User: The target is a DUF1428 domain-containing protein from Rhodobacterales.

Target sequence: MDFIDCMLAPVDATRLDAYKDFAAKVDAAFIKHGALEVVDCLAEDVPDGEVTSLPKAVALKEGEVVGFAWIRWPSREVRDAAYEKVFSEDPSLNEFPFDGKRMIFGGFTPIVDLMAN

Starting minibinder: MTLEEALERVKELKRENGVEGGFYLEILEAREGWVLRNSPPDSPEYKEAERKYIRGLRSLIRAYEAREQ

Backbone model:
Amino acid sequence: MDFIDCMLAPVDATRLDAYKDFAAKVDAAFIKHGALEVVDCLAEDVPDGEVTSLPKAVALKEGEVVGFAWIRWPSREVRDAAYEKVFSEDPSLNEFPFDGKRMIFGGFTPIVDLMAN
Amino acid sequence: MTLEEALERVKELKRENGVEGGFYLEILEAREGWVLRNSPPDSPEYKEAERKYIRGLRSLIRAYEAREQ
Repeated sequence: MDFIDCMLAPVDATRLDAYKDFAAKVDAAFIKHGALEVVDCLAEDVPDGEVTSLPKAVALKEGEVVGFAWIRWPSREVRDAAYEKVFSEDPSLNEFPFDGKRMIFGGFTPIVDLMAN
Repeated sequence: MTLEEALERVKELKRENGVEGGFYLEILEAREGWVLRNSPPDSPEYKEAERKYIRGLRSLIRAYEAREQ
């Protein structure tokens, strides 16, 4: 059963190149260790919201943008093993260009999983 | 090595290497650390989370120590 990770983080708008470089490296490492797909994004059309929103979820500050990523895994077991391997093989990936305290993430089981052709 | 010993060693290694962040460390705390705070110490969930947390921390320790060489 496929397993989905989702991550949101606040990204300093003056450090977008560093964030993109970090994302490219860590996402490639996830693929190397068994991820089926990884998509990493920066906010372009994200509402501020009244009750809640993506900016509110990460306590977004002035001068920041929301980063969003998701990873498709073939199983939870592959996902769990990959996290250990990725960060032990390249310790520099533990030094990230955003406030980790405000990063949020979680794992999800697909309940609808449709793909166009 | 106990969880407390592993956590302290990681803090020491981060300080020695001038590292403020810890992407994987944050993940371990949010996943396994949360389970430890929200499960009885005798529960299977607690024991499994503690084992996973220590294992992850040991991997970080090895990685940081190899970097210092």

Advisor: Every structure here is computed, and every effect on binding is a prediction from how a model judges the interface, not a measurement.

User: The first trial swaps the binder's tyrosine 24 to phenylalanine, glutamate 26 to leucine, arginine 31 to alanine and arginine 55 to glutamate. What happens?

Advisor: The starting design has no reliable placement on the target, so these residues have no known partners. The variant ranks worse. It is just as poorly placed, leaving no contacts to explain why.

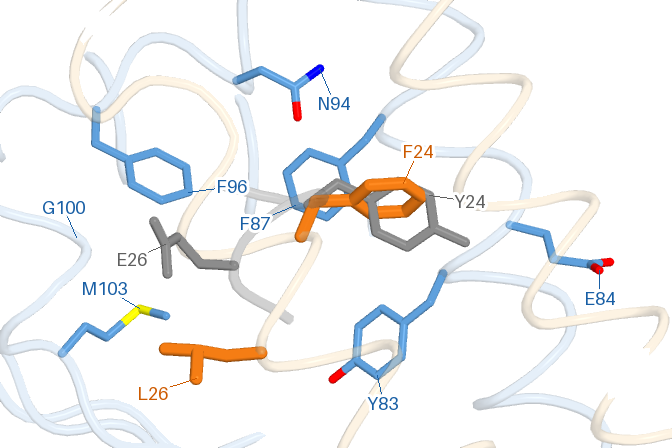
Tyrosine 24 to phenylalanine and glutamate 26 to leucine, with target Tyr83, Phe87, Asn94 and Met103; old side chains are gray, new ones orange and target residues blue. Here and below, any dashes link polar atoms that lie close in one sampled model; a bond that most other predictions lack is treated as absent in the text.

User: From the start again, what about isoleucine 27 to methionine, arginine 55 to histidine and leucine 60 to serine?

Advisor: Again the old contacts are unknown. This version underperforms in silico and finds no clear position either, so the start remains the working design.

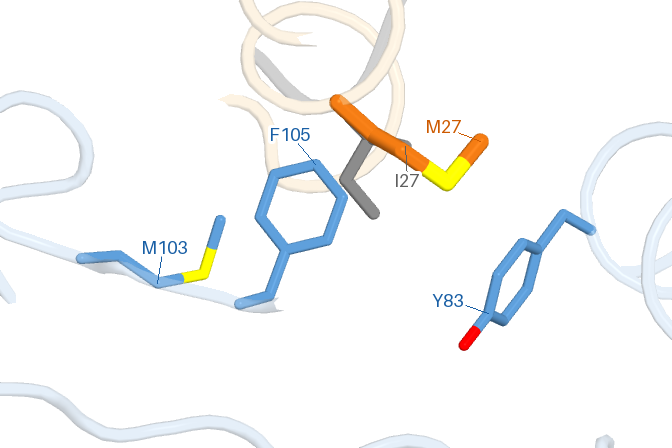
Isoleucine 27 to methionine, with target Tyr83, Met103 and Phe105.

User: And alanine 30 to arginine in helix 2, with glycine 56 to alanine in helix 3?

Advisor: Neither has an established partner beforehand. The pair ranks better and becomes the working design, now with a defined pose. Arg30 hydrogen-bonds to the backbone of target Gly100 and Met103 and lies against Phe105, while binder Ala56 only grazes target Glu84. Arginine's reach and hydrogen-bond donors plausibly anchor the binder, though alanine may also steady its helix.

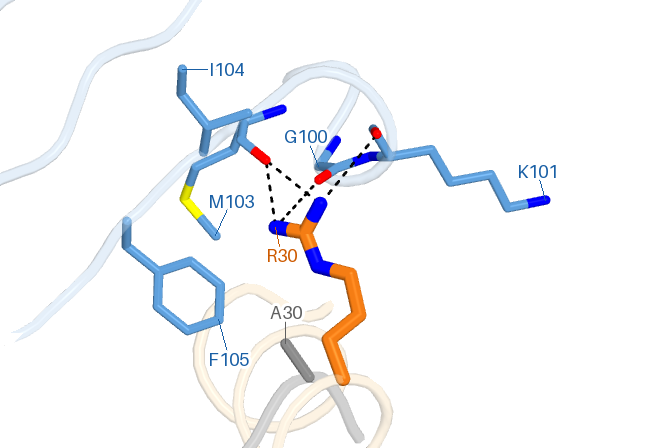
Alanine 30 to arginine, with target Gly100, Met103 and Phe105.

User: Next come valine 19 to arginine, glycine 22 to asparagine, serine 59 to histidine and alanine 63 to asparagine.

Advisor: In the binder's loop, Val19 touches target Glu95 and Gly22 makes a backbone hydrogen bond with target Asn94. On helix 3, Ser59 bonds to target Glu84 and Ala63 sits against target Ser88 and Pro91. The variant is expected to be a much weaker binder. Its pose becomes uncertain, perhaps because four larger side chains crowd the interface.

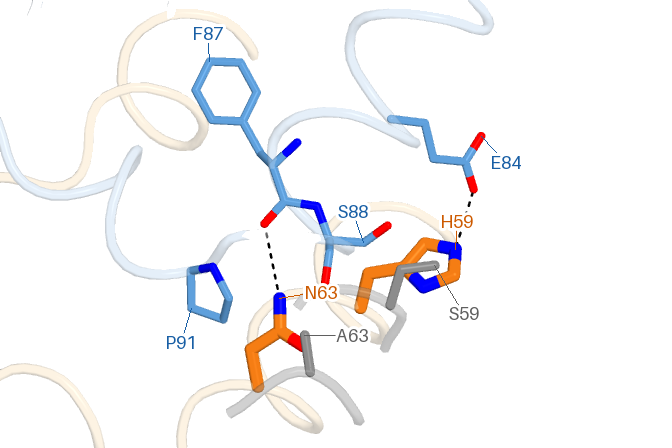
Alanine 63 to asparagine and serine 59 to histidine, with target Glu84, Ser88 and Pro91.

User: What about glycine 22 to proline with isoleucine 54 to lysine?

Advisor: Gly22 has that bond to target Asn94, while binder Ile54 has no consistent partner. The result ranks far worse, with no dependable pose. Proline restricts the loop, and lysine may disturb the binder's own packing, but this trial cannot separate them.

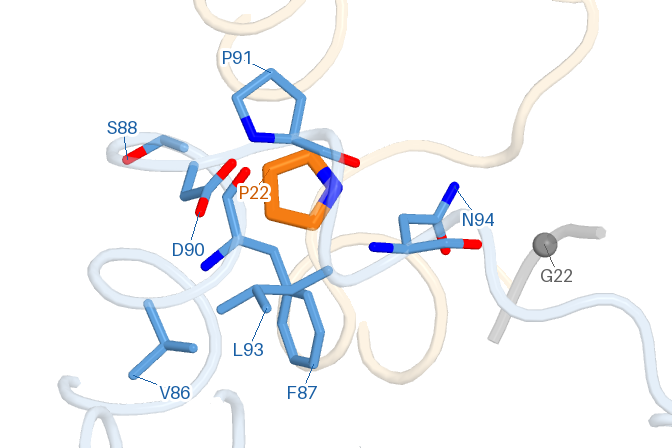
Glycine 22 to proline, laid onto the working design's pose, with target Pro91, Leu93 and Asn94.

User: Suppose leucine 25 goes to asparagine and arginine 30 to valine.

Advisor: Leu25's backbone bonds to target Asn94, and Arg30 holds the target's backbone at Gly100 and Met103. A weaker binder is expected, and the placement is lost. Valine's side chain cannot make arginine's hydrogen bonds, a likely cost, although asparagine also suits helices poorly.

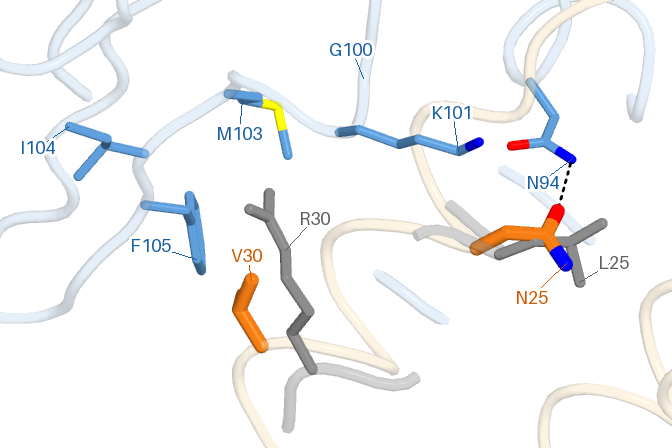
Arginine 30 to valine and leucine 25 to asparagine, with target Asn94, Gly100, Met103 and Phe105.

User: How about phenylalanine 23 to isoleucine and tyrosine 64 to glutamate?

Advisor: Phe23 nestles among target Met7, Phe22, Phe87, Phe98 and Met103, its backbone bonded to Asn94. Binder Tyr64 rests on target Pro91 and hydrogen-bonds to its backbone and to Glu95. This pair ranks worse and has no settled pose. Branched isoleucine may fit the hydrophobic pocket badly, and glutamate could repel target Glu95.

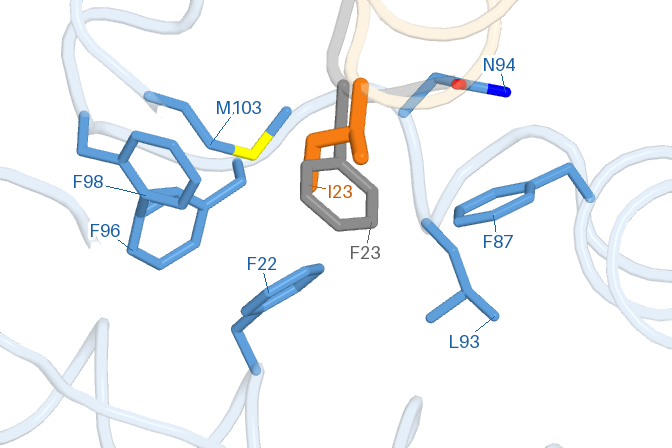
Phenylalanine 23 to isoleucine, with target Phe22, Phe87, Phe98 and Met103.

User: Now take glutamate 20 to arginine, tyrosine 24 to asparagine and tyrosine 64 to phenylalanine.

Advisor: Glu20 only brushes target Glu95, Tyr24 lies against target Tyr83, Phe87 and Asn94, and Tyr64 bonds to target Pro91 and Glu95. The variant underperforms badly in silico. No pose holds, possibly because it gives up both an aromatic ring at 24 and a hydrogen-bonding hydroxyl at 64.

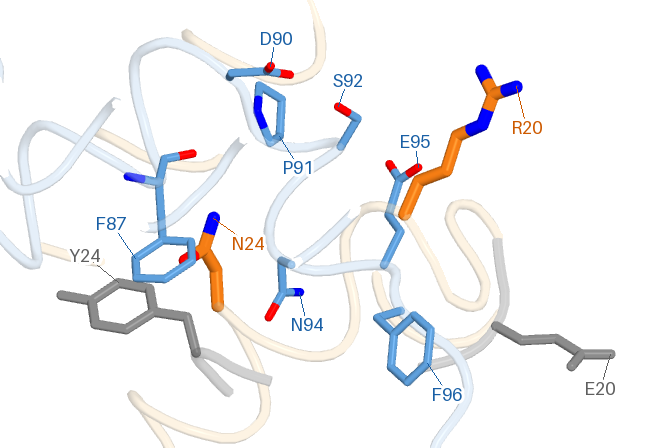
Tyrosine 24 to asparagine and glutamate 20 to arginine, laid onto the working design's pose, with target Phe87, Asn94 and Glu95.

User: What of phenylalanine 23 to leucine, isoleucine 27 to methionine and arginine 30 to glutamine?

Advisor: Phe23 fills the pocket, Ile27 touches target Tyr83 and Phe105, and Arg30 grips the target's backbone. The combination ranks worse, though it stays docked. Leu23 still occupies the pocket, Met27 adds target Met103, and binder Glu26 gains a salt bridge with target Lys101. Gln30 keeps target Phe105 but loses the hydrogen bonds, and some contacts with target Asn94 also go. The shorter, neutral glutamine is a plausible cause.

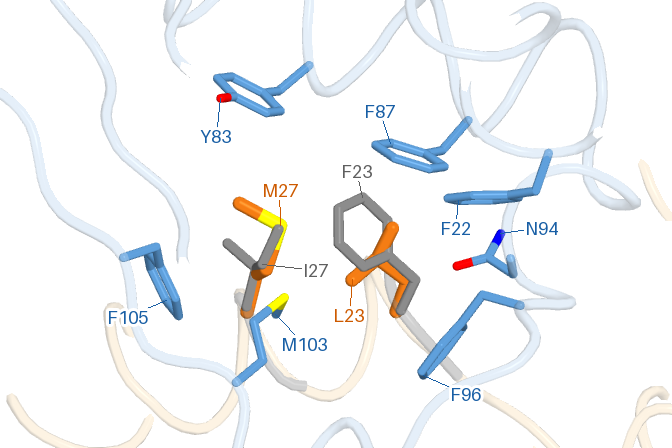
Phenylalanine 23 to leucine and isoleucine 27 to methionine, with target Phe22, Tyr83, Phe87 and Phe105.

User: The next trial has glutamate 20 to phenylalanine, glycine 22 to tryptophan, phenylalanine 23 to tryptophan and leucine 25 to tyrosine.

Advisor: Glu20 skims target Glu95, and the other three bond to target Asn94 through their backbones, with Phe23 also in the pocket. Predicted binding is far weaker, and the pose dissolves. So many large rings probably overcrowd this short stretch.

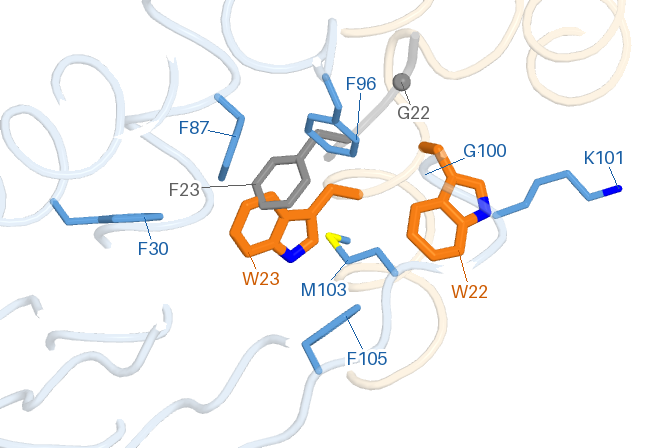
Phenylalanine 23 and glycine 22 to tryptophan, with target Phe87, Phe96 and Met103.

User: And isoleucine 27 to valine with tyrosine 64 to arginine?

Advisor: Ile27 meets target Tyr83 and Phe105, and Tyr64 covers target Pro91. The design ranks far worse and cannot be placed reliably. Valine may fall short of the target's rings, while arginine may not replace tyrosine's flat face against the proline.

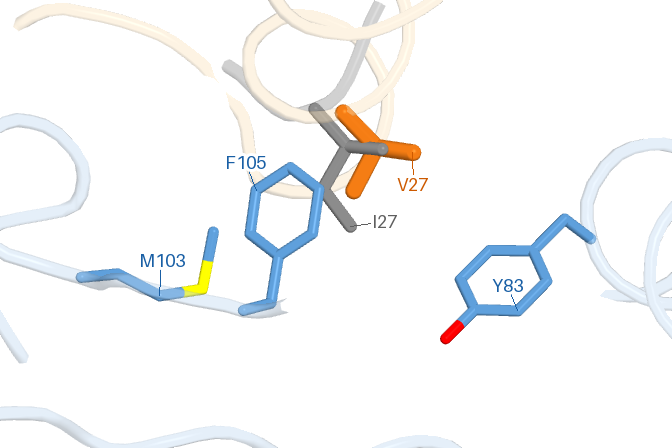
Isoleucine 27 to valine, with target Tyr83, Met103 and Phe105.

User: What about glycine 21 to asparagine, glycine 22 to proline and alanine 63 to glycine?

Advisor: Gly21 lightly skims target residues 94 to 97, Gly22 bonds to target Asn94, and Ala63 touches target Ser88 and Pro91. This variant is expected to be a much stronger binder and becomes the working design. Asn21 hydrogen-bonds along the target's loop at Glu95, Phe96, Phe98 and Gly100. Binder Pro22 and Gly63 make only faint contact, and binder Lys52 gains a salt bridge with target Asp80.

Asparagine's bonds and a stiffer loop may both help. Since proline is tolerated here, its earlier setback may reflect the accompanying Lys54 or the different neighbors.

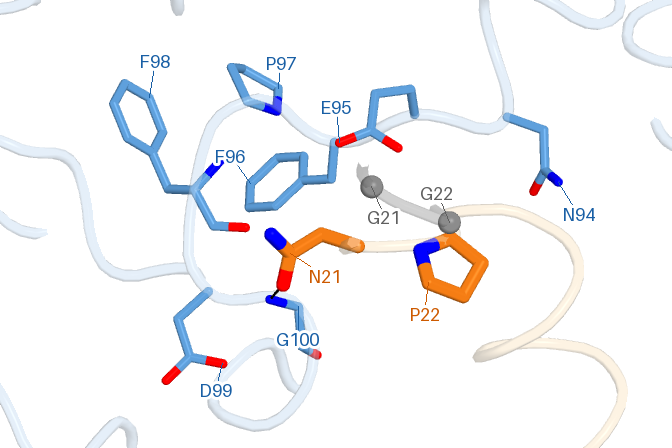
Glycine 21 to asparagine and glycine 22 to proline, with target Asn94, Glu95, Phe96, Phe98 and Gly100.

User: Next are arginine 30 to alanine, arginine 31 to methionine, glutamate 50 to leucine and tyrosine 64 to leucine.

Advisor: Arg30 holds target Met103 and Phe105, Arg31 sits near the like-charged target Arg79, Glu50 has no regular partner, and Tyr64 bonds to target Pro91 and Asn94. The set ranks far worse, without a clear pose. Removing two likely anchors, at 30 and 64, probably outweighs any relief from charge repulsion.

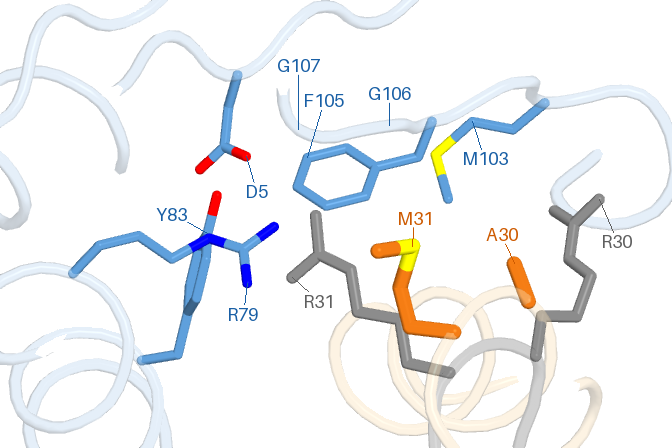
Arginine 31 to methionine and arginine 30 to alanine, with target Arg79, Met103 and Phe105.

User: How do tyrosine 24 to phenylalanine, leucine 25 to glutamate and leucine 60 to phenylalanine fare?

Advisor: Tyr24 lies on target Tyr83 and Phe87, Leu25 on target Asn94, and Leu60 against target Phe87, Pro91 and Asn94. The variant underperforms heavily in silico, and the binder shifts. Phe24 now touches target Glu84, Phe60 touches target Ser88, and Glu25 has no lasting contact. Binder Asn21 loses bonds to the target's loop, and binder Glu20 approaches the like-charged target Asp99. Extra bulk at 60 may displace the binder, though the other swaps could contribute.

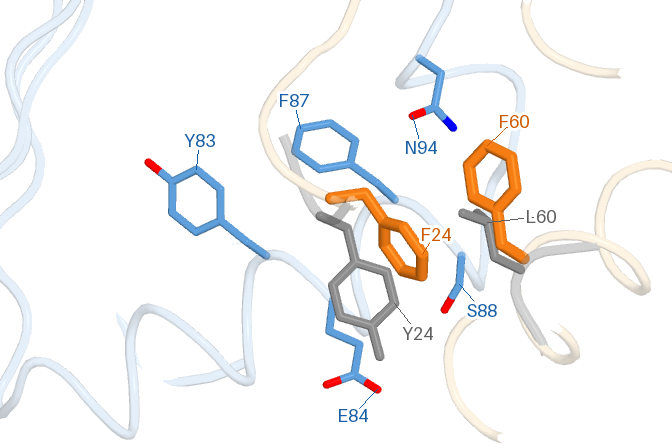
Tyrosine 24 and leucine 60 to phenylalanine, with the old binder laid onto the new pose and target Tyr83, Glu84, Phe87 and Ser88.

User: Consider valine 19 to isoleucine, leucine 25 to alanine, arginine 55 to lysine and alanine 56 to aspartate.

Advisor: Val19 grazes target Asn94 and Glu95, and Leu25 contacts target Asn94. Arg55 forms a salt bridge with target Glu84, which binder Ala56 just reaches. A much weaker binder is predicted, with no stable placement. Aspartate beside that glutamate could be repelled, and alanine offers less packing at 25.

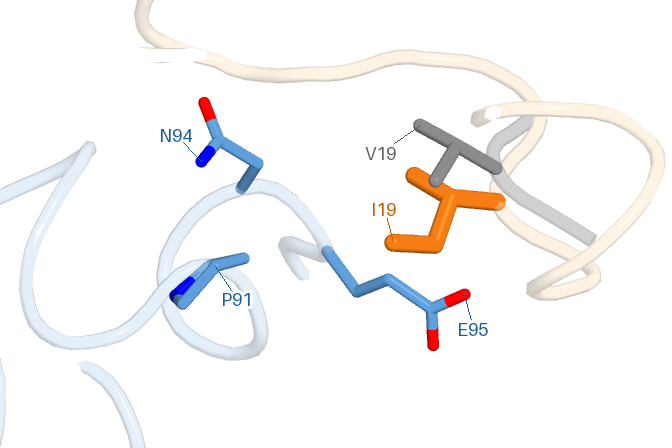
Valine 19 to isoleucine, with target Pro91, Asn94 and Glu95.

User: What about glutamate 20 to serine, asparagine 21 to glycine, isoleucine 27 to methionine and leucine 60 to isoleucine?

Advisor: Glu20's backbone bonds to target Glu95, Asn21 bonds along the target's loop, Ile27 touches target Phe105, and Leu60 sits against target Phe87 and Pro91. This ranks far worse and loses the pose. Glycine removes asparagine's side-chain bonds and loosens the binder's loop, a reasonable suspect among the four.

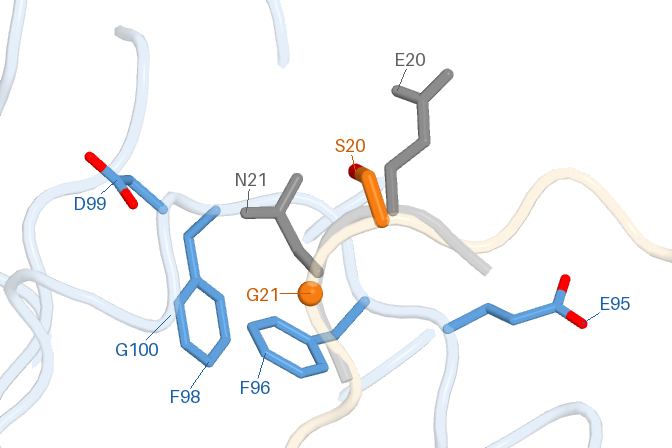
Asparagine 21 to glycine and glutamate 20 to serine, with target Glu95, Phe96, Phe98 and Gly100.

User: Then lysine 11 to tyrosine, phenylalanine 23 to leucine, glutamate 26 to leucine and isoleucine 27 to methionine?

Advisor: Lys11, on helix 1, has no consistent partner. Phe23 fills the pocket, Glu26 touches target Met103, and Ile27 touches target Phe105. The variant outperforms the working design in silico and replaces it. Leu23 keeps most pocket contacts, Leu26 rests on target Gly100, and Met27 spans target Tyr83 and Phe105, while Tyr11 stays off the interface. Binder Arg30 adds a bond to the backbone of target Lys101, though binder Asn21 loses several contacts.

A better hydrophobic fit may explain the gain. Leu23 and Met27 ranked worse alongside Gln30, which hints again that the arginine matters.

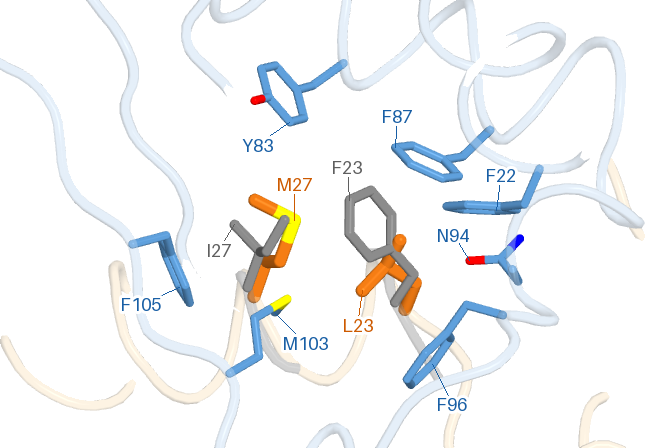
Phenylalanine 23 to leucine and isoleucine 27 to methionine, with target Phe22, Tyr83, Phe87 and Phe105.

User: What happens with tyrosine 53 to phenylalanine and arginine 67 to alanine?

Advisor: Tyr53 makes no regular contact, while Arg67 leans on target Pro91 and forms a salt bridge with Glu95. The ranking is essentially unchanged, and the working design stays. Phe53 remains off the interface and Ala67 only grazes target Pro91, so that salt bridge seems to add little.

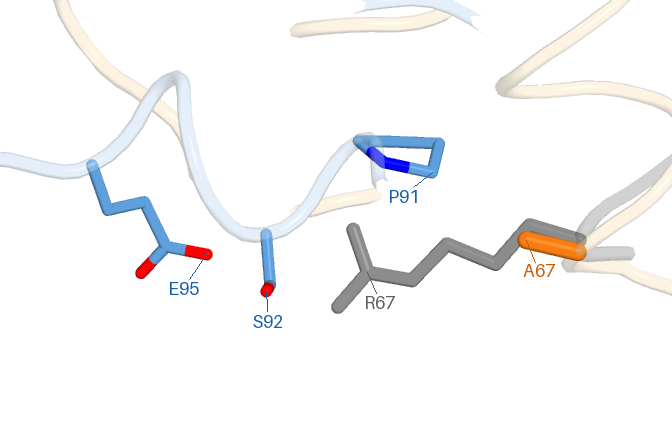
Arginine 67 to alanine, with target Pro91, Ser92 and Glu95.

User: And leucine 7 to lysine, together with tyrosine 53 to phenylalanine and arginine 67 to alanine?

Advisor: Leu7, on helix 1, has no steady target partner, and the other two start as before. This version ranks worse. Lys7 stays off the target too, but binder Arg30 loses its bond to target Lys101, while binder Ser59 gains bonds to target Glu84 and Ser88. Because the other two swaps are neutral together, lysine is the likely cause, perhaps by unsettling the binder's core.

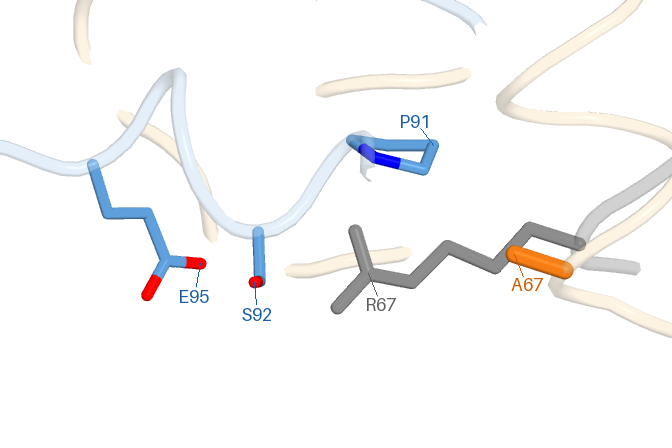
Arginine 67 to alanine, with target Pro91, Ser92 and Glu95.

User: Which design is best overall, and what does this target want?

Advisor: The best is the working design, which has a confidently modelled interface and is expected to bind far more strongly than the start. It carries Tyr11, Asn21, Pro22, Leu23, Leu26, Met27, Arg30, Ala56 and Gly63.

Final sequence: MTLEEALERVYELKRENGVENPLYLLMLERREGWVLRNSPPDSPEYKEAERKYIRALRSLIRGYEAREQ

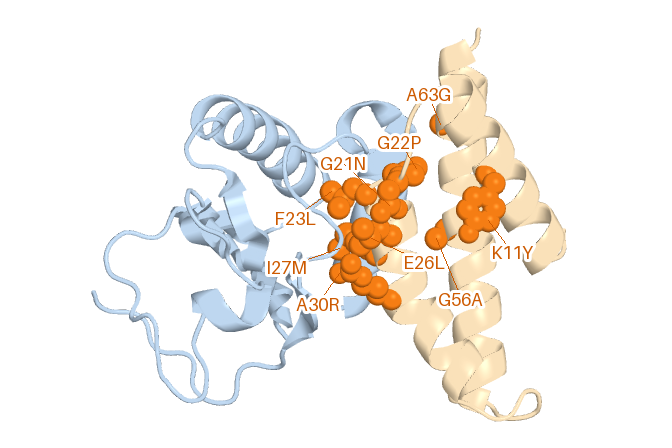
The whole final complex, with the target pale blue, the binder pale orange and side chains that differ from the start as orange spheres.

The predictions favor a hydrophobic face on binder helix 2. That means leucine or phenylalanine at 23 for the pocket of target Phe22, Phe87, Phe96 and Met103, tyrosine at 24 against target Tyr83 and Phe87, and methionine or isoleucine at 27 against target Phe105. Backbone bonds from binder positions 23 and 24 hold target Asn94, and arginine at 30 reaches the target's backbone at Gly100, Lys101 and Met103.

They also favor Asn21 with Pro22 in the binder's loop, although the asparagine's contacts fade in the final model. On helix 3, binder Tyr64 covers target Pro91, while binder Lys52 and Arg55 pair with target Asp80 and Glu84. The salt bridge from binder Arg67 appears dispensable.

Most swaps come in groups, so individual credit is uncertain. Still, the predictions argue against replacing the binder's Arg30, Tyr24, Leu25, Leu60 or Tyr64, crowding its loop with large rings, placing acids beside target Glu84 or Glu95, and putting lysine in place of binder Leu7.